# Redesigning a minibinder against a pentapeptide repeat protein

This site on a pentapeptide repeat-containing protein from unclassified Chloroflexota poses a mixed chemical problem. Built mostly from loops, it sets lysines and arginines beside tyrosines and aliphatic side chains, so a binder faces both charged and oily surface.

Target sequence: MIVPYQALTEIIELHKKYLSGQEGGIKACLKGAELYGANLTGVNLAEADLQEASLKRSLLWGANLESADFKGANFKRANMEEANLKNACLEGAHLKGANLYQADLRGANLANADLEDAVFEASHYNAKTIWPEKFDPIAAGSIYDND

Starting minibinder, 73 residues: MTLLEKALEAIINGKDDPVDEFFKPYRERGISDNKQAEAVSAVGQIYQEQGYEEALKLLAEKIEEFEEIIAAQ

All structures and outcomes here are computed predictions, not measurements. Each step changes the running best, at first the starting design, and is compared with it.

Step 1. Q36E puts an acid in binder helix 3, where Gln36 only grazes target Arg57. The variant's predicted affinity decreases. It has no reliable pose to explain why, but a nearby arginine evidently does not guarantee that an acid helps.

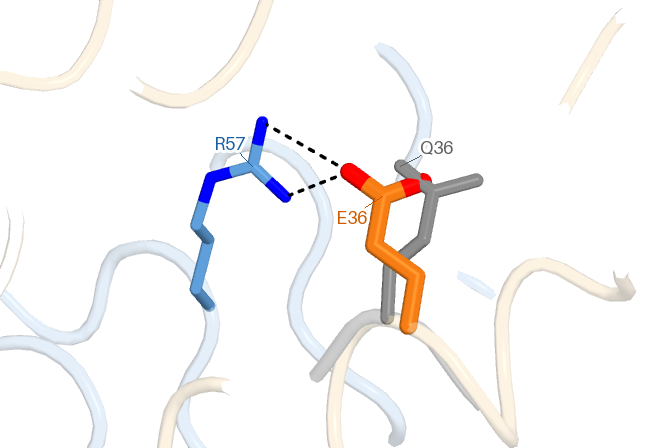
Q36E beside target Arg57, with the old side chain gray, the new one orange and target residues blue. Throughout, dashed lines are the polar contacts of just the one model drawn; the text goes by what most predictions agree on, which may be fewer bonds.

Step 2. Y26F and G44I change two binder residues that have no lasting target contact. All told, the variant is predicted to bind far more strongly and becomes the running best. Phe26 stays out of contact, while Ile44 rests against target Ile2, Tyr36 and Gly37. Covering this nonpolar patch plausibly helps, although the step cannot separate the two changes.

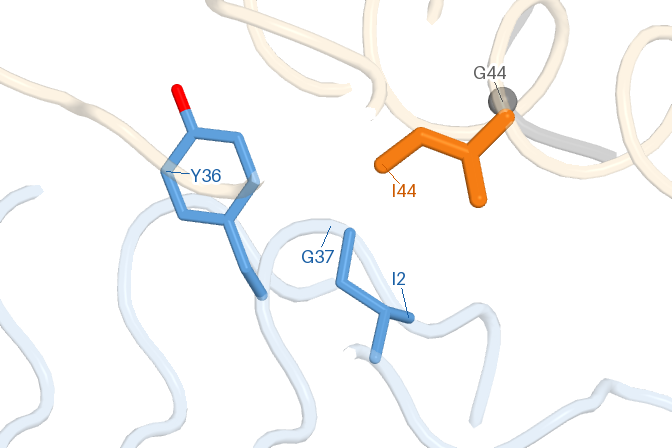
G44I with target Ile2, Tyr36 and Gly37.

Step 3. D16E lengthens binder Asp16 in helix 2, which hydrogen-bonds to target Tyr36, lies against Tyr36 and Lys56, and forms salt bridges with Arg57 and Lys76. Modeling suggests that the binder loses affinity. Glu16 trades the Lys76 bridge for one to target Arg77, and binder Ala37 loses contact with Arg57. The charge is unchanged, so the extra length probably disturbs the fit.

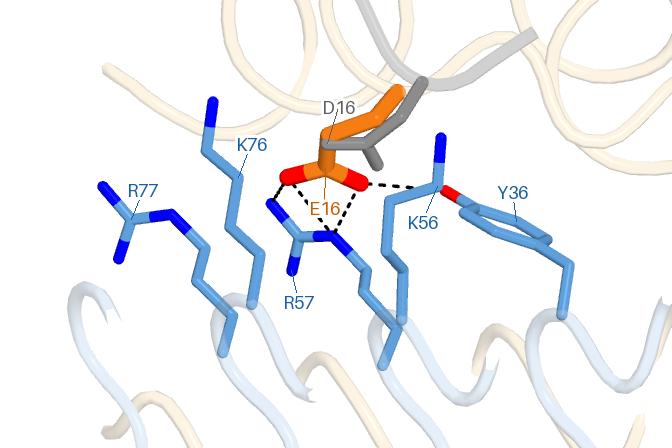
D16E among target Tyr36, Lys56, Arg57, Lys76 and Arg77.

Step 4. D20Q neutralizes binder Asp20, which pairs with target Arg57 and Arg77, while N34Q lengthens binder Asn34, which touches target Asn79 and hydrogen-bonds to Glu81. Predicted affinity is sharply down. No dependable pose emerges. Lost charge pairing, an overlong amide or both could be responsible.

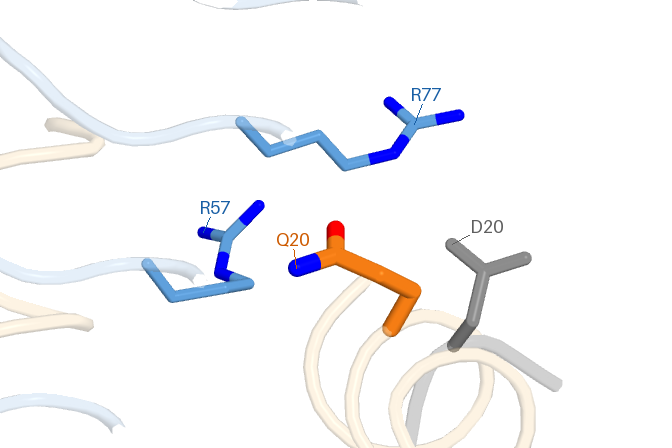
D20Q with target Arg57 and Arg77.

Step 5. I44T replaces the binder isoleucine lying on target Ile2, Tyr36 and Gly37. The change is predicted to render the binder far less potent at binding, and its placement becomes uncertain. Threonine keeps the branching but is smaller and polar, suggesting that this patch needs hydrophobic bulk.

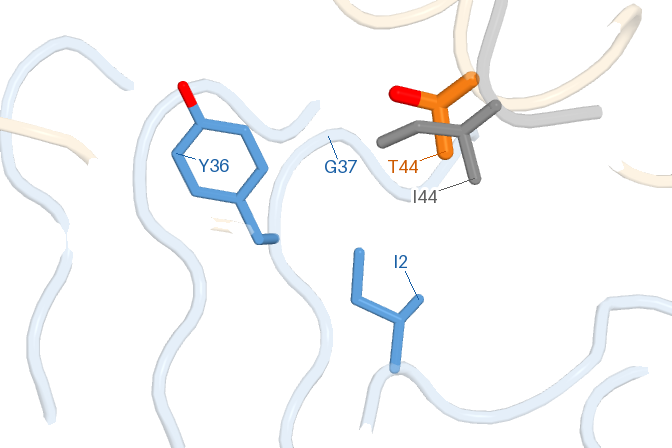
I44T with target Ile2, Tyr36 and Gly37.

Step 6. V19E changes binder Val19, which leans on target Arg57. Q48N shortens binder Gln48, which touches target Pro4 and hydrogen-bonds to the Tyr5 backbone. Carrying both, the binder is expected to attach far less firmly. With no trustworthy pose, a partly buried acid and a shortened reach remain only possible causes.

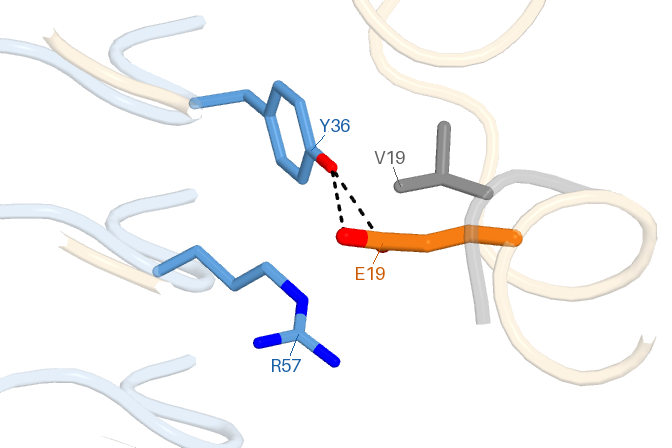
V19E near target Tyr36 and Arg57.

Step 7. D16E again lengthens the acid facing target Tyr36 and the basic residues, now with D33Q, where binder Asp33 skims target Arg77 and Gly97. Predicted affinity decreases greatly. Glu16 behaves as before, and Gln33 hydrogen-bonds to the backbones of Arg77 and Gly97, but binder Gln36 and Ala37 lose hold of target Arg57. The drop exceeds that of D16E alone, so Gln33 seems costly here despite its new bonds.

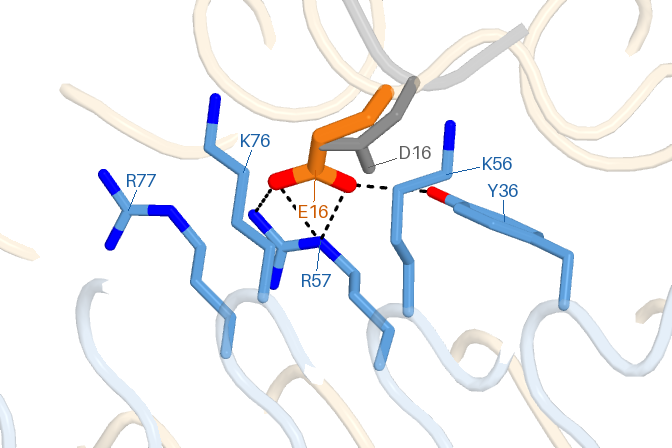
D16E with target Tyr36, Lys56, Arg57, Lys76 and Arg77.

Step 8. I12E places a charge in binder helix 1, where Ile12 just brushes target Ile2. Overall, the variant is modeled to bind much more weakly. Glu12 still brushes Ile2, and the gains and losses elsewhere offer no clear explanation. Ile12 may support the binder's own fold.

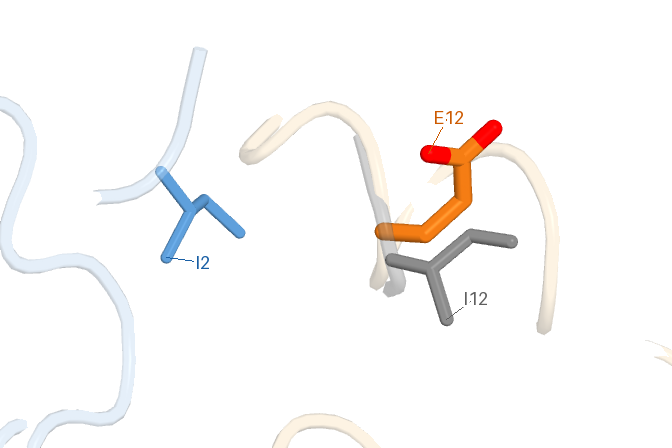
I12E beside target Ile2.

Step 9. D20Q removes the charge facing target Arg57 and Arg77, and I44V trims the side chain covering target Ile2, Tyr36 and Gly37. Modeling suggests a large loss of affinity and finds no convincing pose. Either change could weaken its part of the interface.

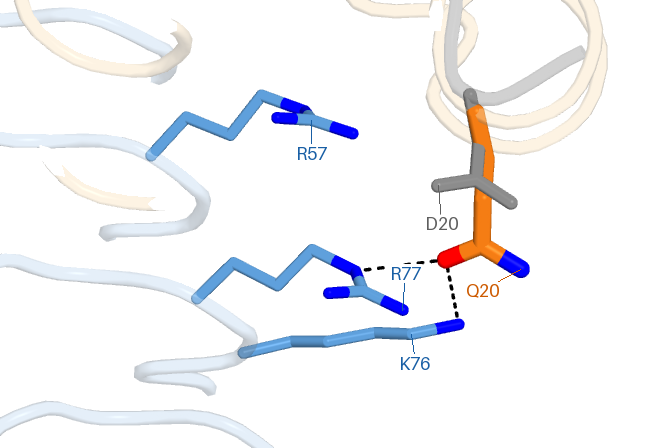
D20Q with target Arg57, Lys76 and Arg77.

Step 10. I44R and Q45K put positive charges at binder Ile44, on the nonpolar patch, and binder Gln45, against target Tyr5. Computed affinity is far down, and the pose is unresolved. Charged groups are probably expensive to strip of water on this uncharged surface.

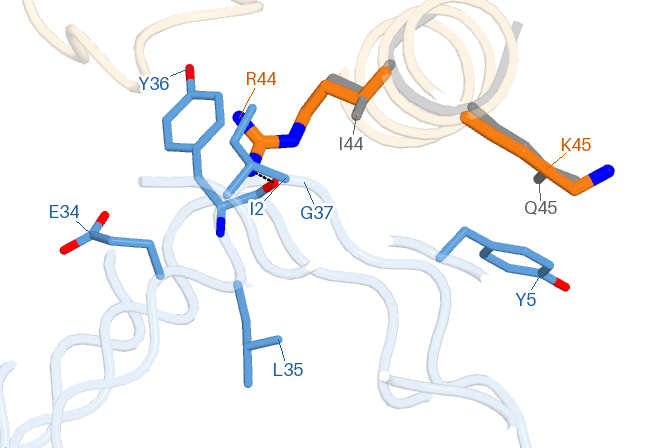
I44R and Q45K near target Ile2, Tyr5, Tyr36 and Gly37.

Step 11. F23L changes binder Phe23, which lightly touches target Arg57, and D33T changes binder Asp33, at the edge of target Arg77 and Gly97. The pair is predicted to make binding more potent and is carried forward. Leu23 remains peripheral, Thr33 settles against Arg77, and binder Asp16 now also presses on Arg57. A closer fit around the arginines may be the reason, though neither change is tested alone.

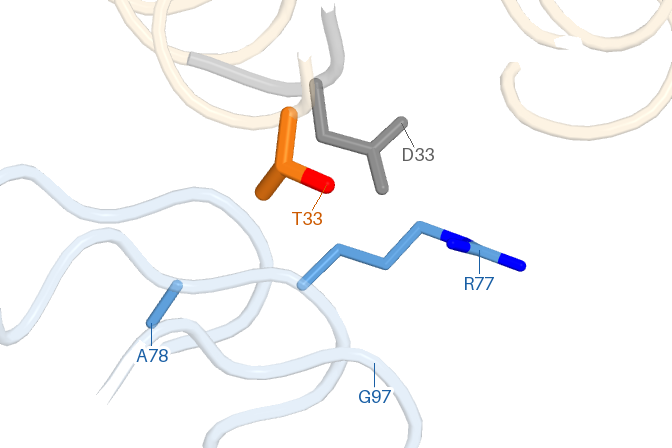
D33T with target Arg77, Ala78 and Gly97.

Step 12. A37N enlarges binder Ala37, whose methyl group in helix 3 meets target Arg57. Carrying it, the binder is expected to attach far more firmly, and this becomes the running best. Asn37 keeps that contact and adds hydrogen bonds to Arg57 and the backbone of target Arg77, while binder Asp16 switches a salt bridge from target Lys76 to Arg77. The small amide likely helps by engaging both arginine positions at once.

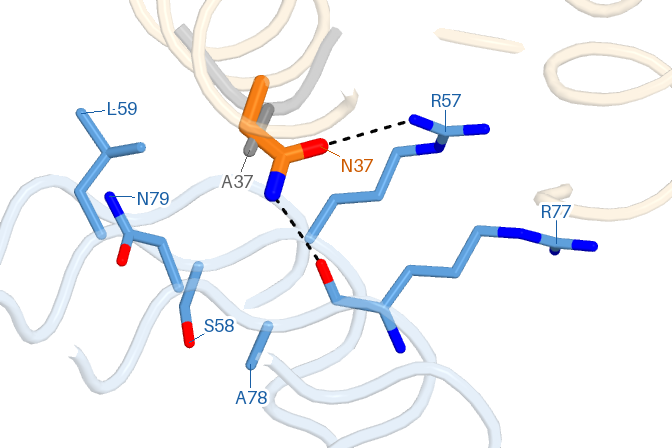
A37N among target Arg57, Ser58, Leu59, Arg77, Ala78 and Asn79.

Step 13. I44M replaces binder Ile44, now on target Ile2 and Tyr36, and Q48M replaces binder Gln48, which meets target Pro4 and the Tyr5 backbone. All told, predicted binding is much weaker. Met44 hardly reaches Tyr36, and Met48 lies on Tyr5 without the hydrogen bond. Hydrophobicity alone seems insufficient: isoleucine's shape, glutamine's amide or both may matter.

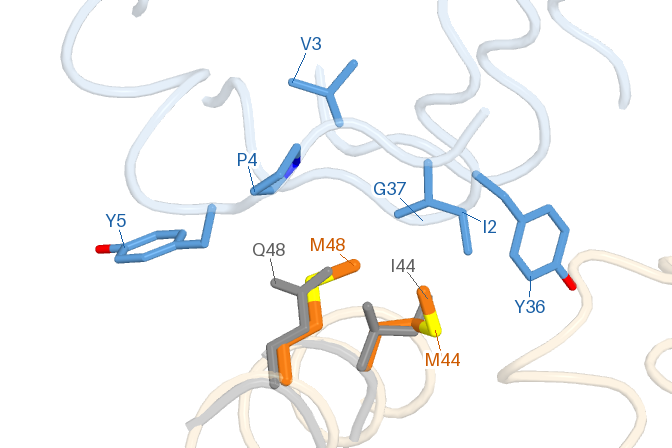
I44M and Q48M with target Ile2, Pro4, Tyr5 and Tyr36.

Step 14. N13D changes binder Asn13, which grazes target Ile2, and D16M removes the acid bonded to target Tyr36, Arg57 and Arg77. In the model, the binder loses much affinity. Asp13 stays marginal, while Met16 lies among the basic side chains without salt bridges or the Tyr36 hydrogen bond. Those losses are a plausible cause, but Asp13 may contribute.

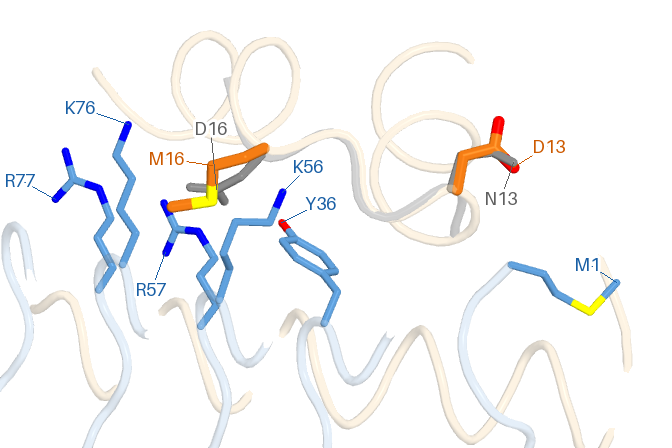
D16M and N13D with target Met1, Tyr36, Lys56, Arg57, Lys76 and Arg77.

Step 15. I12V trims binder Ile12, in faint contact with target Ile2, and D16K reverses the charge paired with target Arg57 and Arg77. Predicted affinity falls steeply, leaving no credible pose. The basic cluster probably repels lysine, although the valine's effect is unknown.

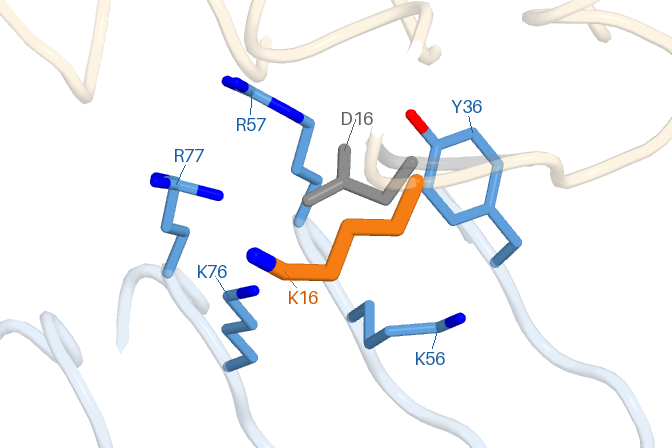
D16K, laid onto the earlier design's pose, with target Tyr36, Lys56, Arg57, Lys76 and Arg77.

Step 16. N34Q extends binder Asn34, which touches target Asn79 and hydrogen-bonds to Glu81 and Asn99. E38L replaces binder Glu38, which rests on target Leu59. Together they are predicted to render binding far less potent. The pose shifts: Gln34 contacts Asn99 without those hydrogen bonds, Leu38 leaves Leu59, and binder Asp16 lets go of target Tyr36. One or both original residues may keep the binder aligned.

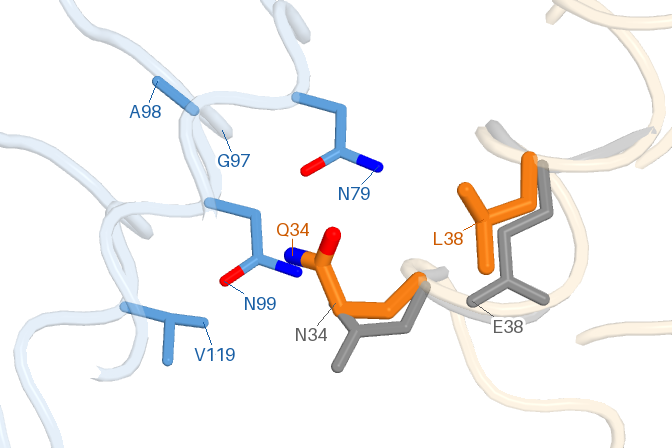
N34Q and E38L near target Asn79, Gly97 and Asn99, with the old binder laid onto the new pose.

Step 17. D17E lengthens binder Asp17, salt-bridged to target Lys76, and E49Q neutralizes binder Glu49, which skims target Tyr5. With both, the binder is expected to attach about as firmly, and the running best stands. Glu17 loses the bridge and Gln49 still skims Tyr5, suggesting that this bridge contributes little.

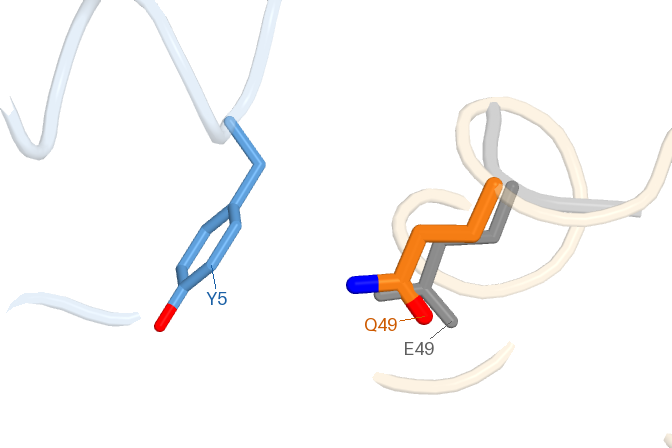
E49Q beside target Tyr5.

Step 18. L23P and E49L change binder Leu23 and Glu49, which only brush target Arg57 and Tyr5, respectively. The variant's predicted affinity decreases greatly. Neither new residue holds a target contact, and despite some new bonds elsewhere, binder Asp16 loses target Tyr36 and its Arg57 salt bridge. Proline may distort helix 2, though its effect is not isolated.

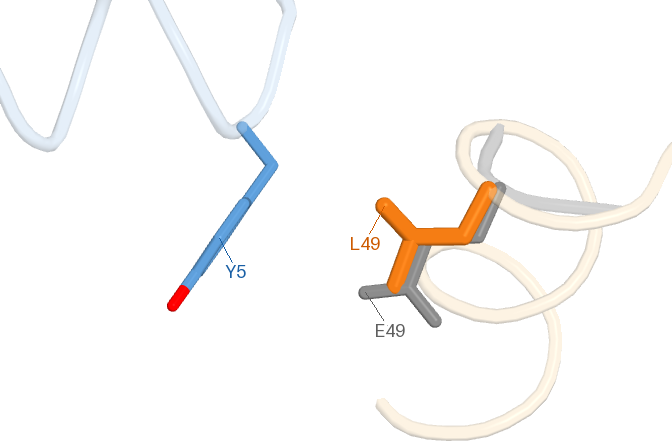
E49L beside target Tyr5.

The best design overall comes from step 12. It carries F23L, Y26F, D33T, A37N and G44I, and is predicted to bind far more strongly than the start.

Final sequence: MTLLEKALEAIINGKDDPVDEFLKPFRERGISTNKQNEAVSAVIQIYQEQGYEEALKLLAEKIEEFEEIIAAQ

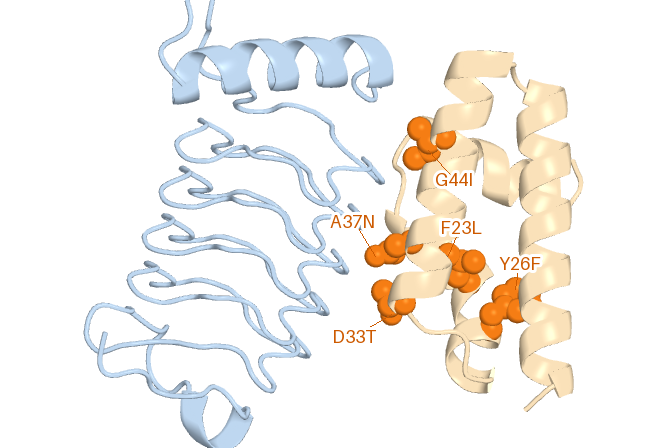
The whole final complex, with the target pale blue, the binder pale orange and side chains that differ from the start as orange spheres.

The predictions favor short polar side chains around target Arg57 and Arg77. Binder Asp16 and Asp20 supply the salt bridges, Asp16 also holds target Tyr36, and binder Asn37 hydrogen-bonds to Arg57 and the Arg77 backbone. Over target Ile2 and Tyr36, they favor a branched hydrophobic residue, isoleucine, at binder position 44. At the flanks, the best design keeps two amides: binder Asn34 for target Glu81 and Asn99, and binder Gln48 for the target's Tyr5 backbone.

The predictions disfavor a longer acid at binder position 16, a small polar residue at 44, and glutamate at 12 or 36. Paired changes also warn, less conclusively, against removing the charge at 16 or 20, lengthening Asn34, adding positive charge at 44 and 45, and putting proline in helix 2.